The target is a pyridoxamine 5'-phosphate oxidase family protein from Propionibacteriales, or possibly one domain of it.

Target sequence: MARYGHLSELDVEECRHLLRGRTVGRVGWTSSSGPQILPVTYTLAGDAIVFRVRPGSRLGELAEATEVSFQVDDLDDETRTGWSVLVTGRSGPWTGAVGEEPQPWAPGERPLVIGIEPDVITGRSVAAD

The binder is a nanobody, numbered sequentially rather than by an antibody convention.

Starting sequence: QVQLQESGGGLVQAGGSLRLSCAASGSTIGISDTGWYRQAPGKEREFVATIFAGGGKIYADSVKGRFTISRDNAKNTVYLQMNSLKPEDTAVYYCAVRQQSPGDPGVTKYYWGQGTQVTVSS

Predicted starting complex, target first:
């Protein structure tokens, strides 16, 4: 029988701290070929979520303004704790500075950087008592 | 190899306060997830609080509002400030550091301290 923890809502500042402490998330969107969810290695630039993609890839579609979901979690079976942060927002090309150092641009090509501007950030945590 | 040393436990009357410390070597606290757990006799170890890389924090409901986890990166130390202590808080308190493998999501390893006894008398 599983020990059930209590779900707690996280405020936006805790969600931002949790996002800052991870490097991999999942971006979800509706493509013409159906719903998509793919992992990305990301960093934060202010409140924006930024990640690199290959032009012409499925993720490259996000250079066109697209409503997206972005999710990061950390679910730990050993400790029976976890959290999940969900960001909804809009994608587009990112031309600003990238905050995380060092994340060098790929040499020799012009790598496509995607940014997600958040509209809503929500999060929850669970801990077994 | 990661080594953890807890300190700050002891005997305290109900309503009192204690501050636990977890000093780490072989791991950088500012880029690791560090948590406090406790185990009373005859019970399973239970979660108390975690501070994640980046500064995010989560707490067990039973301690929320009374306990505060914090980190001092310069001393490579994580703290648990325990206020308004109750006899139910009596346990051995352990700190644990979780290291994540870069580029290998979901692969983690835990390193545990030896524990420090907290006893809350009524």
């Amino acid at each position: 029988m599983a020990r059930y923890g209590h779900l707690s809502e996280l405020d936006v500042e805790e969600c931002r701290h949790l996002l800052r402490g991870r490097t991999v998330g999942r971006v979800g969107w509706t493509s013409s070929s159906g719903p998509q969810i793919l992992p990305v290695t990301y960093t934060l630039a202010g409140d924006a979520i930024v990640f690199r993609v290959r032009p012409g890839s499925r993720l490259g579609e996000l250079a066109e303004a697209t409503e997206v979901s972005f999710q990061v979690d950390d679910l730990d079976d050993e400790t029976r704790t976890g959290w999940s942060v969900l960001v909804t927002g809009r994608s587009g090309p990112w031309t600003g500075a990238v905050g995380e150092e060092p994340q060098p641009w790929a040499p020799g090509e012009r790598p496509l950087v995607i940014g997600i501007e958040p509209d809503v950030i929500t999060g929850r945590s669970v801990a077994a008592d | 190899q990661v080594q953890l040393q807890e300190s700050g436990g002891g005997l305290v009357q109900a309503g009192g306060s204690l501050r636990l410390s977890c000093a780490a070597s072989g791991s950088t606290i500012g880029i690791s997830d560090t948590g406090w757990y406790r185990q009373a006799p005859g019970k399973e170890r239970e979660f108390v609080a975690t501070i994640f890389a980046g500064g995010g924090k989560i707490y067990a409901d039973s301690v929320k509002g009374r306990f505060t986890i914090s980190r001092d990166n310069a001393k490579n130390t994580v703290y648990l400030q325990m206020n308004s202590l109750k006899p139910e808080d009596t346990a051995v308190y352990y700190c644990a550091v979780r290291q994540q493998s870069p580029g290998d999501p979901g692969v983690t390893k835990y390193y545990w301290g030896q524990g420090t006894q907290v006893t809350v008398s009524s």

The site spans a target helix bearing Glu14, His17, Leu18 and Gly21, an acidic stretch with Asp74, Asp76 and Glu78, and strands containing Trp83 and Ala127. All structures and outcomes here are computed, not measured. Each step is compared with the incumbent, the best design so far, and replacements always concern the binder.

With tyrosine 110 to valine in CDR3, the binder is predicted to bind worse. The tyrosine hydrogen-bonds to target Asp76 and lies against Glu78 and Thr79. Valine is shorter and cannot donate that bond, a possible reason why no reliable pose emerges.

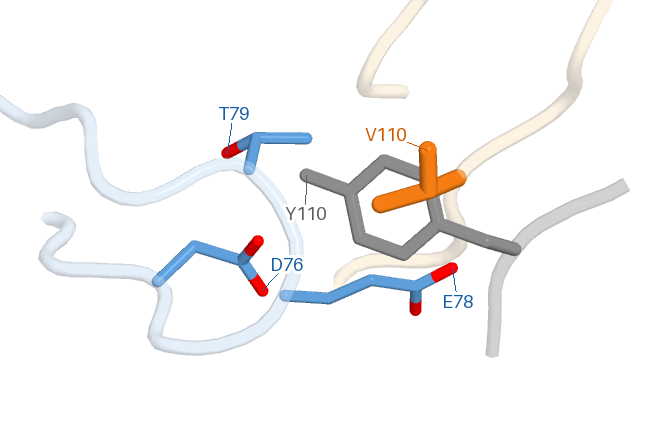
Tyrosine 110 to valine near Asp76, Glu78 and Thr79, with the old side chain gray, the new one orange and target residues blue. Only one of the repeated predictions is pictured each time, with dashes for its possible hydrogen bonds; the text goes by what most predictions agree on, which may be fewer bonds.

The complex carrying phenylalanine 52 to tyrosine and glycine 54 to glutamate, both in CDR2, is modelled as less tight. Phe52 rests on target Leu18 and Trp83, while Gly54 grazes His17, Arg20 and Gly21. The variant's placement is uncertain, and neither replacement can be singled out.

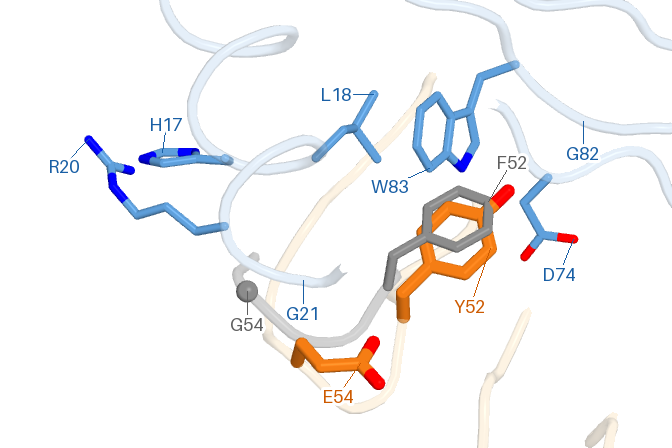
Phenylalanine 52 to tyrosine and glycine 54 to glutamate, with target His17, Leu18, Gly21 and Trp83.

For glycine 56 to asparagine, also in CDR2, computed binding weakens. The glycine skims target Glu14, His17 and Leu18. A polar amide may suit the leucine's neighbourhood poorly, though no dependable pose confirms this.

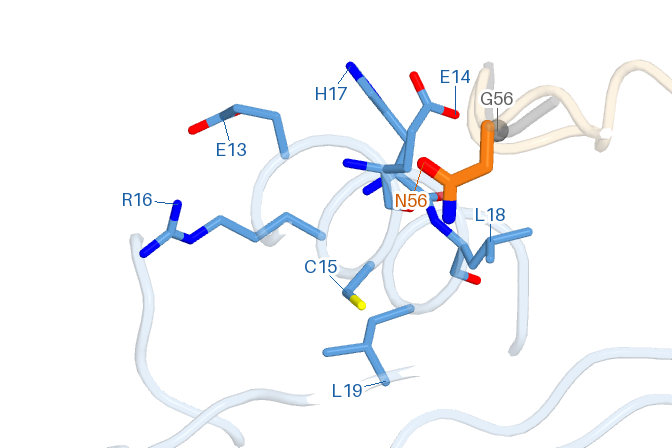
Glycine 56 to asparagine, laid onto the earlier pose beside target Glu14, His17 and Leu18.

Pairing isoleucine 31 to serine with glycine 56 to leucine is predicted to lower affinity. Ile31, in CDR1, has no persistent target contact, whereas leucine adds bulk beside the target helix. The variant docks too uncertainly to show which matters.

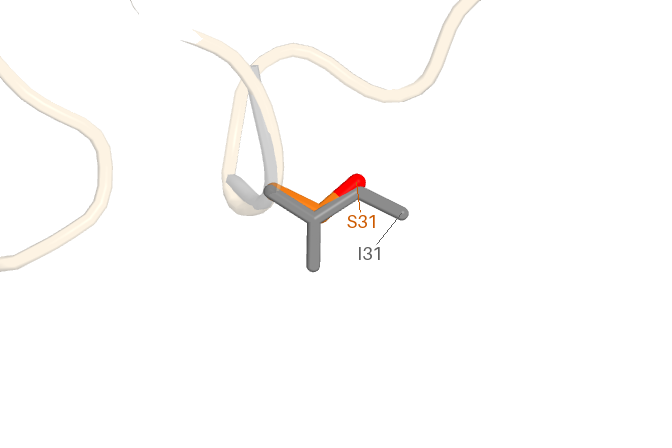
Isoleucine 31 to serine, laid onto the earlier pose, with no target residue near enough to draw.

With serine 32 to arginine and tyrosine 110 to arginine, the binder is expected to bind better, and it becomes the incumbent. Arg110 exchanges the tyrosine's hydrogen bond for salt bridges to target Asp76 and Glu78, and binder Arg98 now also packs against Asp76. Position 32, previously without steady contact, brings a like charge near target Arg22. Charge pairing at 110 is the likelier benefit, but it is not isolated.

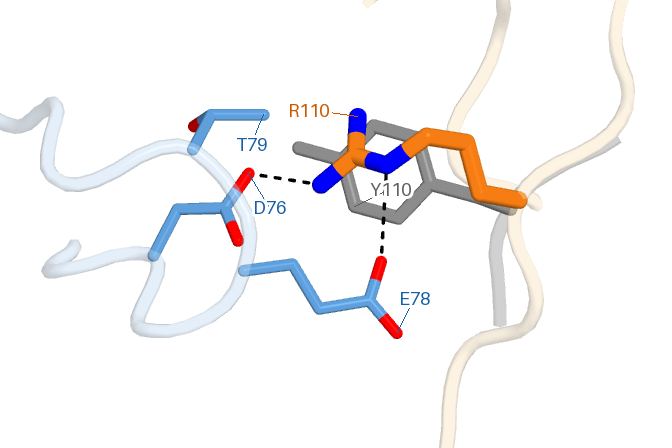
Tyrosine 110 to arginine, with target Asp76, Glu78 and Thr79.

The glycine 56 to glutamate complex is predicted to be far less tight. No convincing pose replaces the glycine's light contact with the helix. A carboxylate here might be repelled by target Glu14 and poorly solvated beside Leu18.

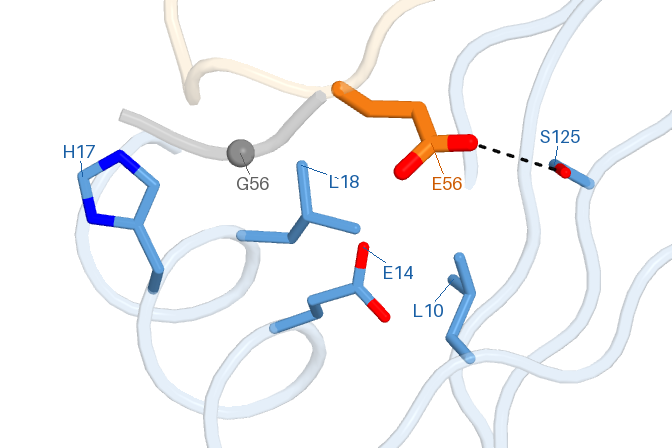
Glycine 56 to glutamate, with target Leu10, Glu14, His17 and Leu18.

For phenylalanine 52 to asparagine, modelled binding falls sharply. The ring that covers target Leu18 and Trp83 gives way to a small polar group, and the pose becomes unreliable, suggesting that this patch needs a broad nonpolar face.

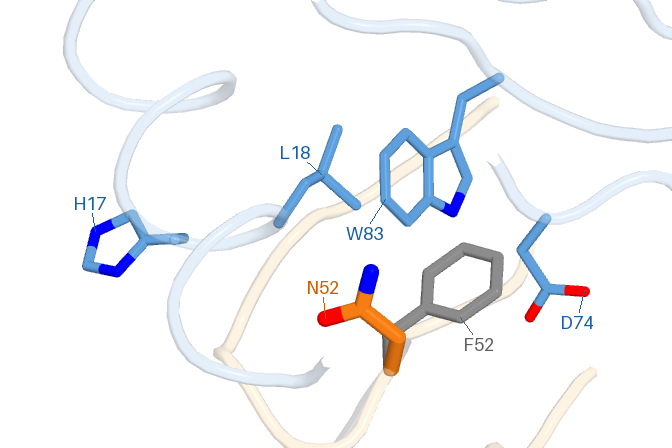
Phenylalanine 52 to asparagine, laid onto the earlier pose near target Leu18 and Trp83.

Phenylalanine 52 to tyrosine, on its own, is predicted to enhance affinity and is carried forward. The ring still rests on target Leu18 and Trp83, and binder Ile58 gains contact with Gly82. The hydroxyl has no evident partner, so the contacts explain the gain only partly.

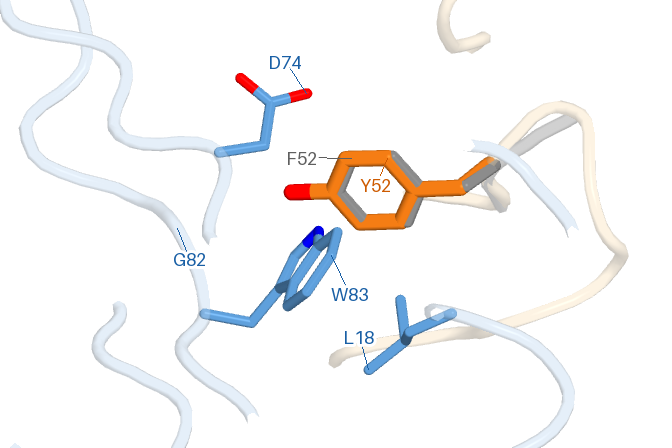
Phenylalanine 52 to tyrosine, with target Leu18, Asp74, Gly82 and Trp83.

With glycine 54 to glutamate alone, the binder is expected to bind far worse. Glycine just brushes target His17, Arg20 and Gly21, and the variant finds no settled placement. The loop in its present form may not accommodate the longer side chain.

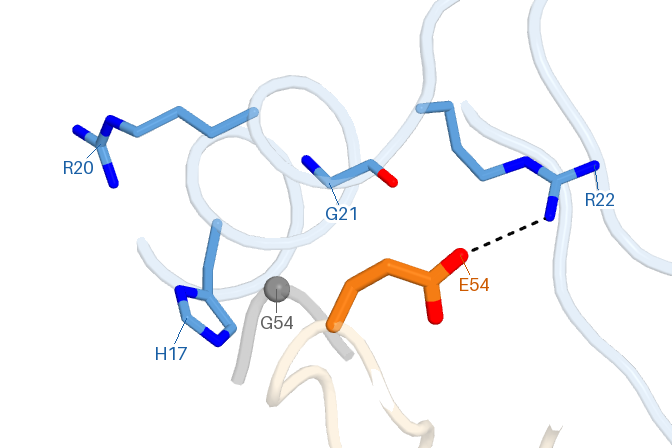
Glycine 54 to glutamate, with target His17, Arg20, Gly21 and Arg22.

The complex with arginine 32 to serine, tyrosine 52 to phenylalanine and arginine 110 to histidine is modelled as about equally tight, so the incumbent stays. Position 32 loses both its proximity to target Arg22 and a salt bridge it has been making to Asp74, while Phe52 keeps the ring's packing. In a shifted pose, His110 hydrogen-bonds to target Asp76 and Glu78. Since this variant differs from the start only at 110, histidine appears to be another good partner for those acids.

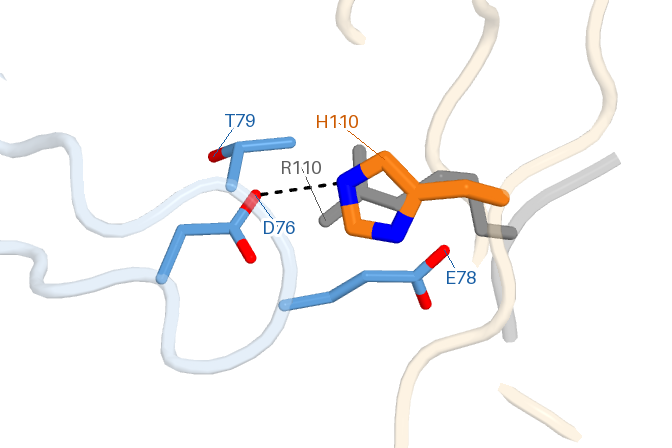
Arginine 110 to histidine, with target Asp76, Glu78 and Thr79.

For glycine 56 to leucine alone, computed binding is much weakened. The leucine reaches target Leu18 and Trp83, but the pose moves, Tyr52 leaves Leu18, and binder Lys57 loses its backbone hydrogen bond to Glu14. Here the new packing seemingly fails to repay the rearrangement.

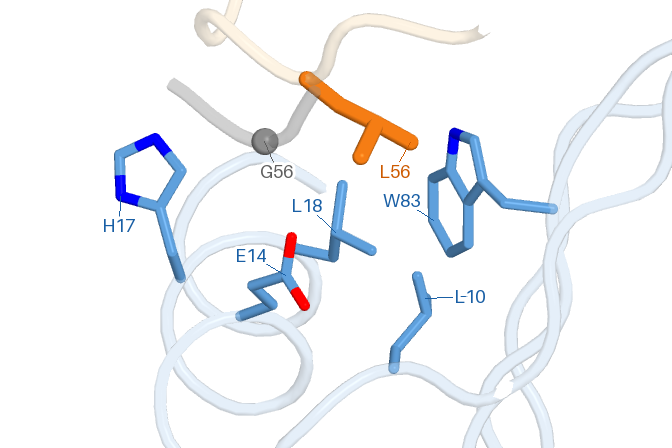
Glycine 56 to leucine, with target Leu10, Glu14, Leu18 and Trp83.

Combining arginine 98 to serine with arginine 110 to histidine, both in CDR3, is predicted to lower affinity greatly. The arginines form salt bridges across target Asp74, Asp76 and Glu78, and without them no credible pose remains. Histidine's earlier tolerance casts suspicion on the loss of Arg98, although the background differs.

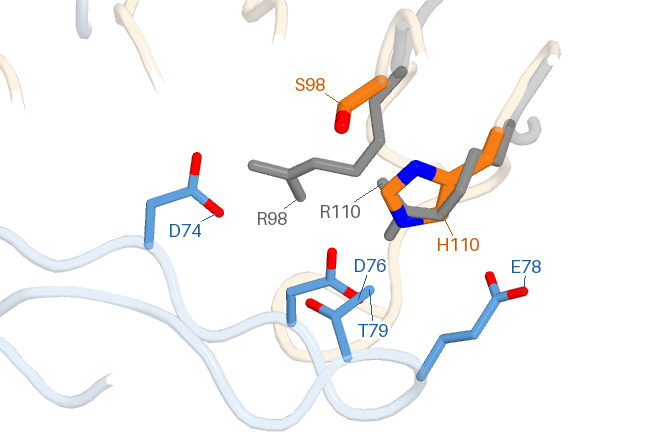
Arginine 98 to serine and arginine 110 to histidine, laid onto the earlier pose near target Asp74, Asp76 and Glu78.

With tyrosine 52 to phenylalanine, glycine 54 to serine and isoleucine 58 to arginine, the binder is expected to bind far worse. Ile58 lies against target Gly82 and Ser125, where a long charged chain may fit badly. Phenylalanine has served at 52 before, but without a trustworthy pose the cause stays unresolved.

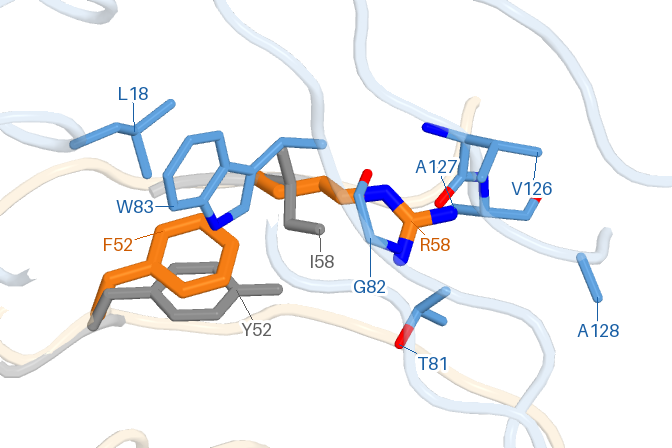
Tyrosine 52 to phenylalanine and isoleucine 58 to arginine, laid onto the earlier pose near target Gly82, Trp83 and Ala127.

The complex with glycine 54 to alanine and lysine 57 to tyrosine is predicted to be about as tight, leaving the incumbent in place. Ala54 packs against target Gly21, and Tyr57 trades the backbone bond with Glu14 for packing and a hydrogen bond at His17. As the pose shifts, Tyr52 gains hydrogen bonds to target Asp74 and Trp83 but leaves Leu18, and Ile58 leaves Gly82. Gains and losses apparently cancel.

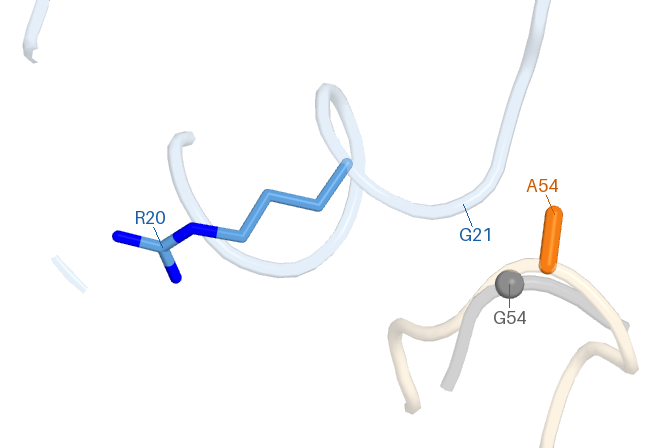
Glycine 54 to alanine near target Arg20 and Gly21, with the old binder laid onto the new pose.

For tyrosine 52 to arginine, lysine 57 to tyrosine and arginine 98 to asparagine, modelled binding drops steeply. The variant gives up both the ring on target Trp83 and the Arg98 salt bridges to Asp74 and Asp76. Either loss could explain its uncertain placement.

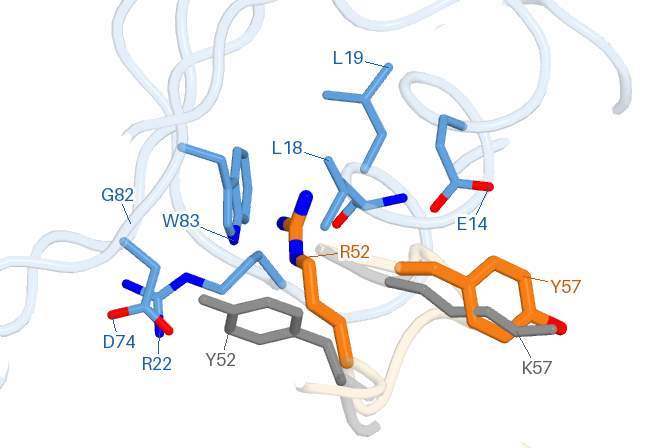
Tyrosine 52 to arginine and lysine 57 to tyrosine, laid onto the earlier pose near target Glu14, Leu18 and Trp83.

Together, glycine 54 to glutamate, glycine 56 to leucine and valine 107 to alanine are predicted to enhance affinity greatly, giving a new incumbent. Where the glycines only skim the helix, Glu54 packs along target His17, Leu18 and Gly21 and forms a salt bridge with Arg22, while Leu56 nestles against Leu10, Leu18 and Trp83. Binder Ile58 gains target Ala127, although the Tyr52 contact with Leu18 and the Lys57 bond to Glu14 disappear. Position 107, in CDR3, has no steady target contact before or after. Glu54 and Leu56 each fare far worse alone, so they may support one another, but a contribution from Ala107 cannot be excluded.

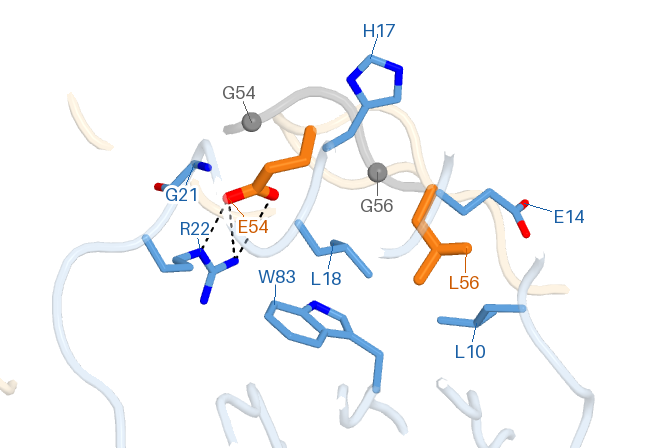
Glycine 54 to glutamate and glycine 56 to leucine, with target Leu10, His17, Leu18, Arg22 and Trp83.

This design is the best overall, with a confidently modelled interface and far better predicted binding than the start. It carries Arg32, Tyr52, Glu54, Leu56, Ala107 and Arg110.

Final sequence: QVQLQESGGGLVQAGGSLRLSCAASGSTIGIRDTGWYRQAPGKEREFVATIYAEGLKIYADSVKGRFTISRDNAKNTVYLQMNSLKPEDTAVYYCAVRQQSPGDPGATKRYWGQGTQVTVSS

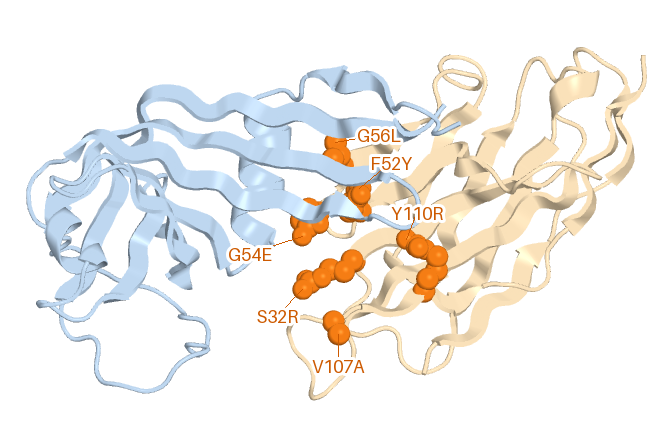
The final complex, with the target pale blue, the binder pale orange and side chains that differ from the start as orange spheres.

The predictions favor a binder that pairs with the target's acidic stretch and covers its nonpolar patch. Facing Asp74, Asp76 and Glu78, they favor arginine at binder position 98 and arginine or histidine at 110. Against Trp83 they favor an aromatic ring at 52, preferably tyrosine. Binder Tyr37, Phe47 and Ile58 supply further packing on Thr79, Thr81, Gly82, Ser125 and Ala127, though none is tested alone. Along the helix, glutamate at 54 and leucine at 56 are favored as a set with Ala107. The predictions argue against introducing either without the rest of that set, and against valine at 110, asparagine at 52, asparagine or glutamate at 56, and combinations that remove Arg98.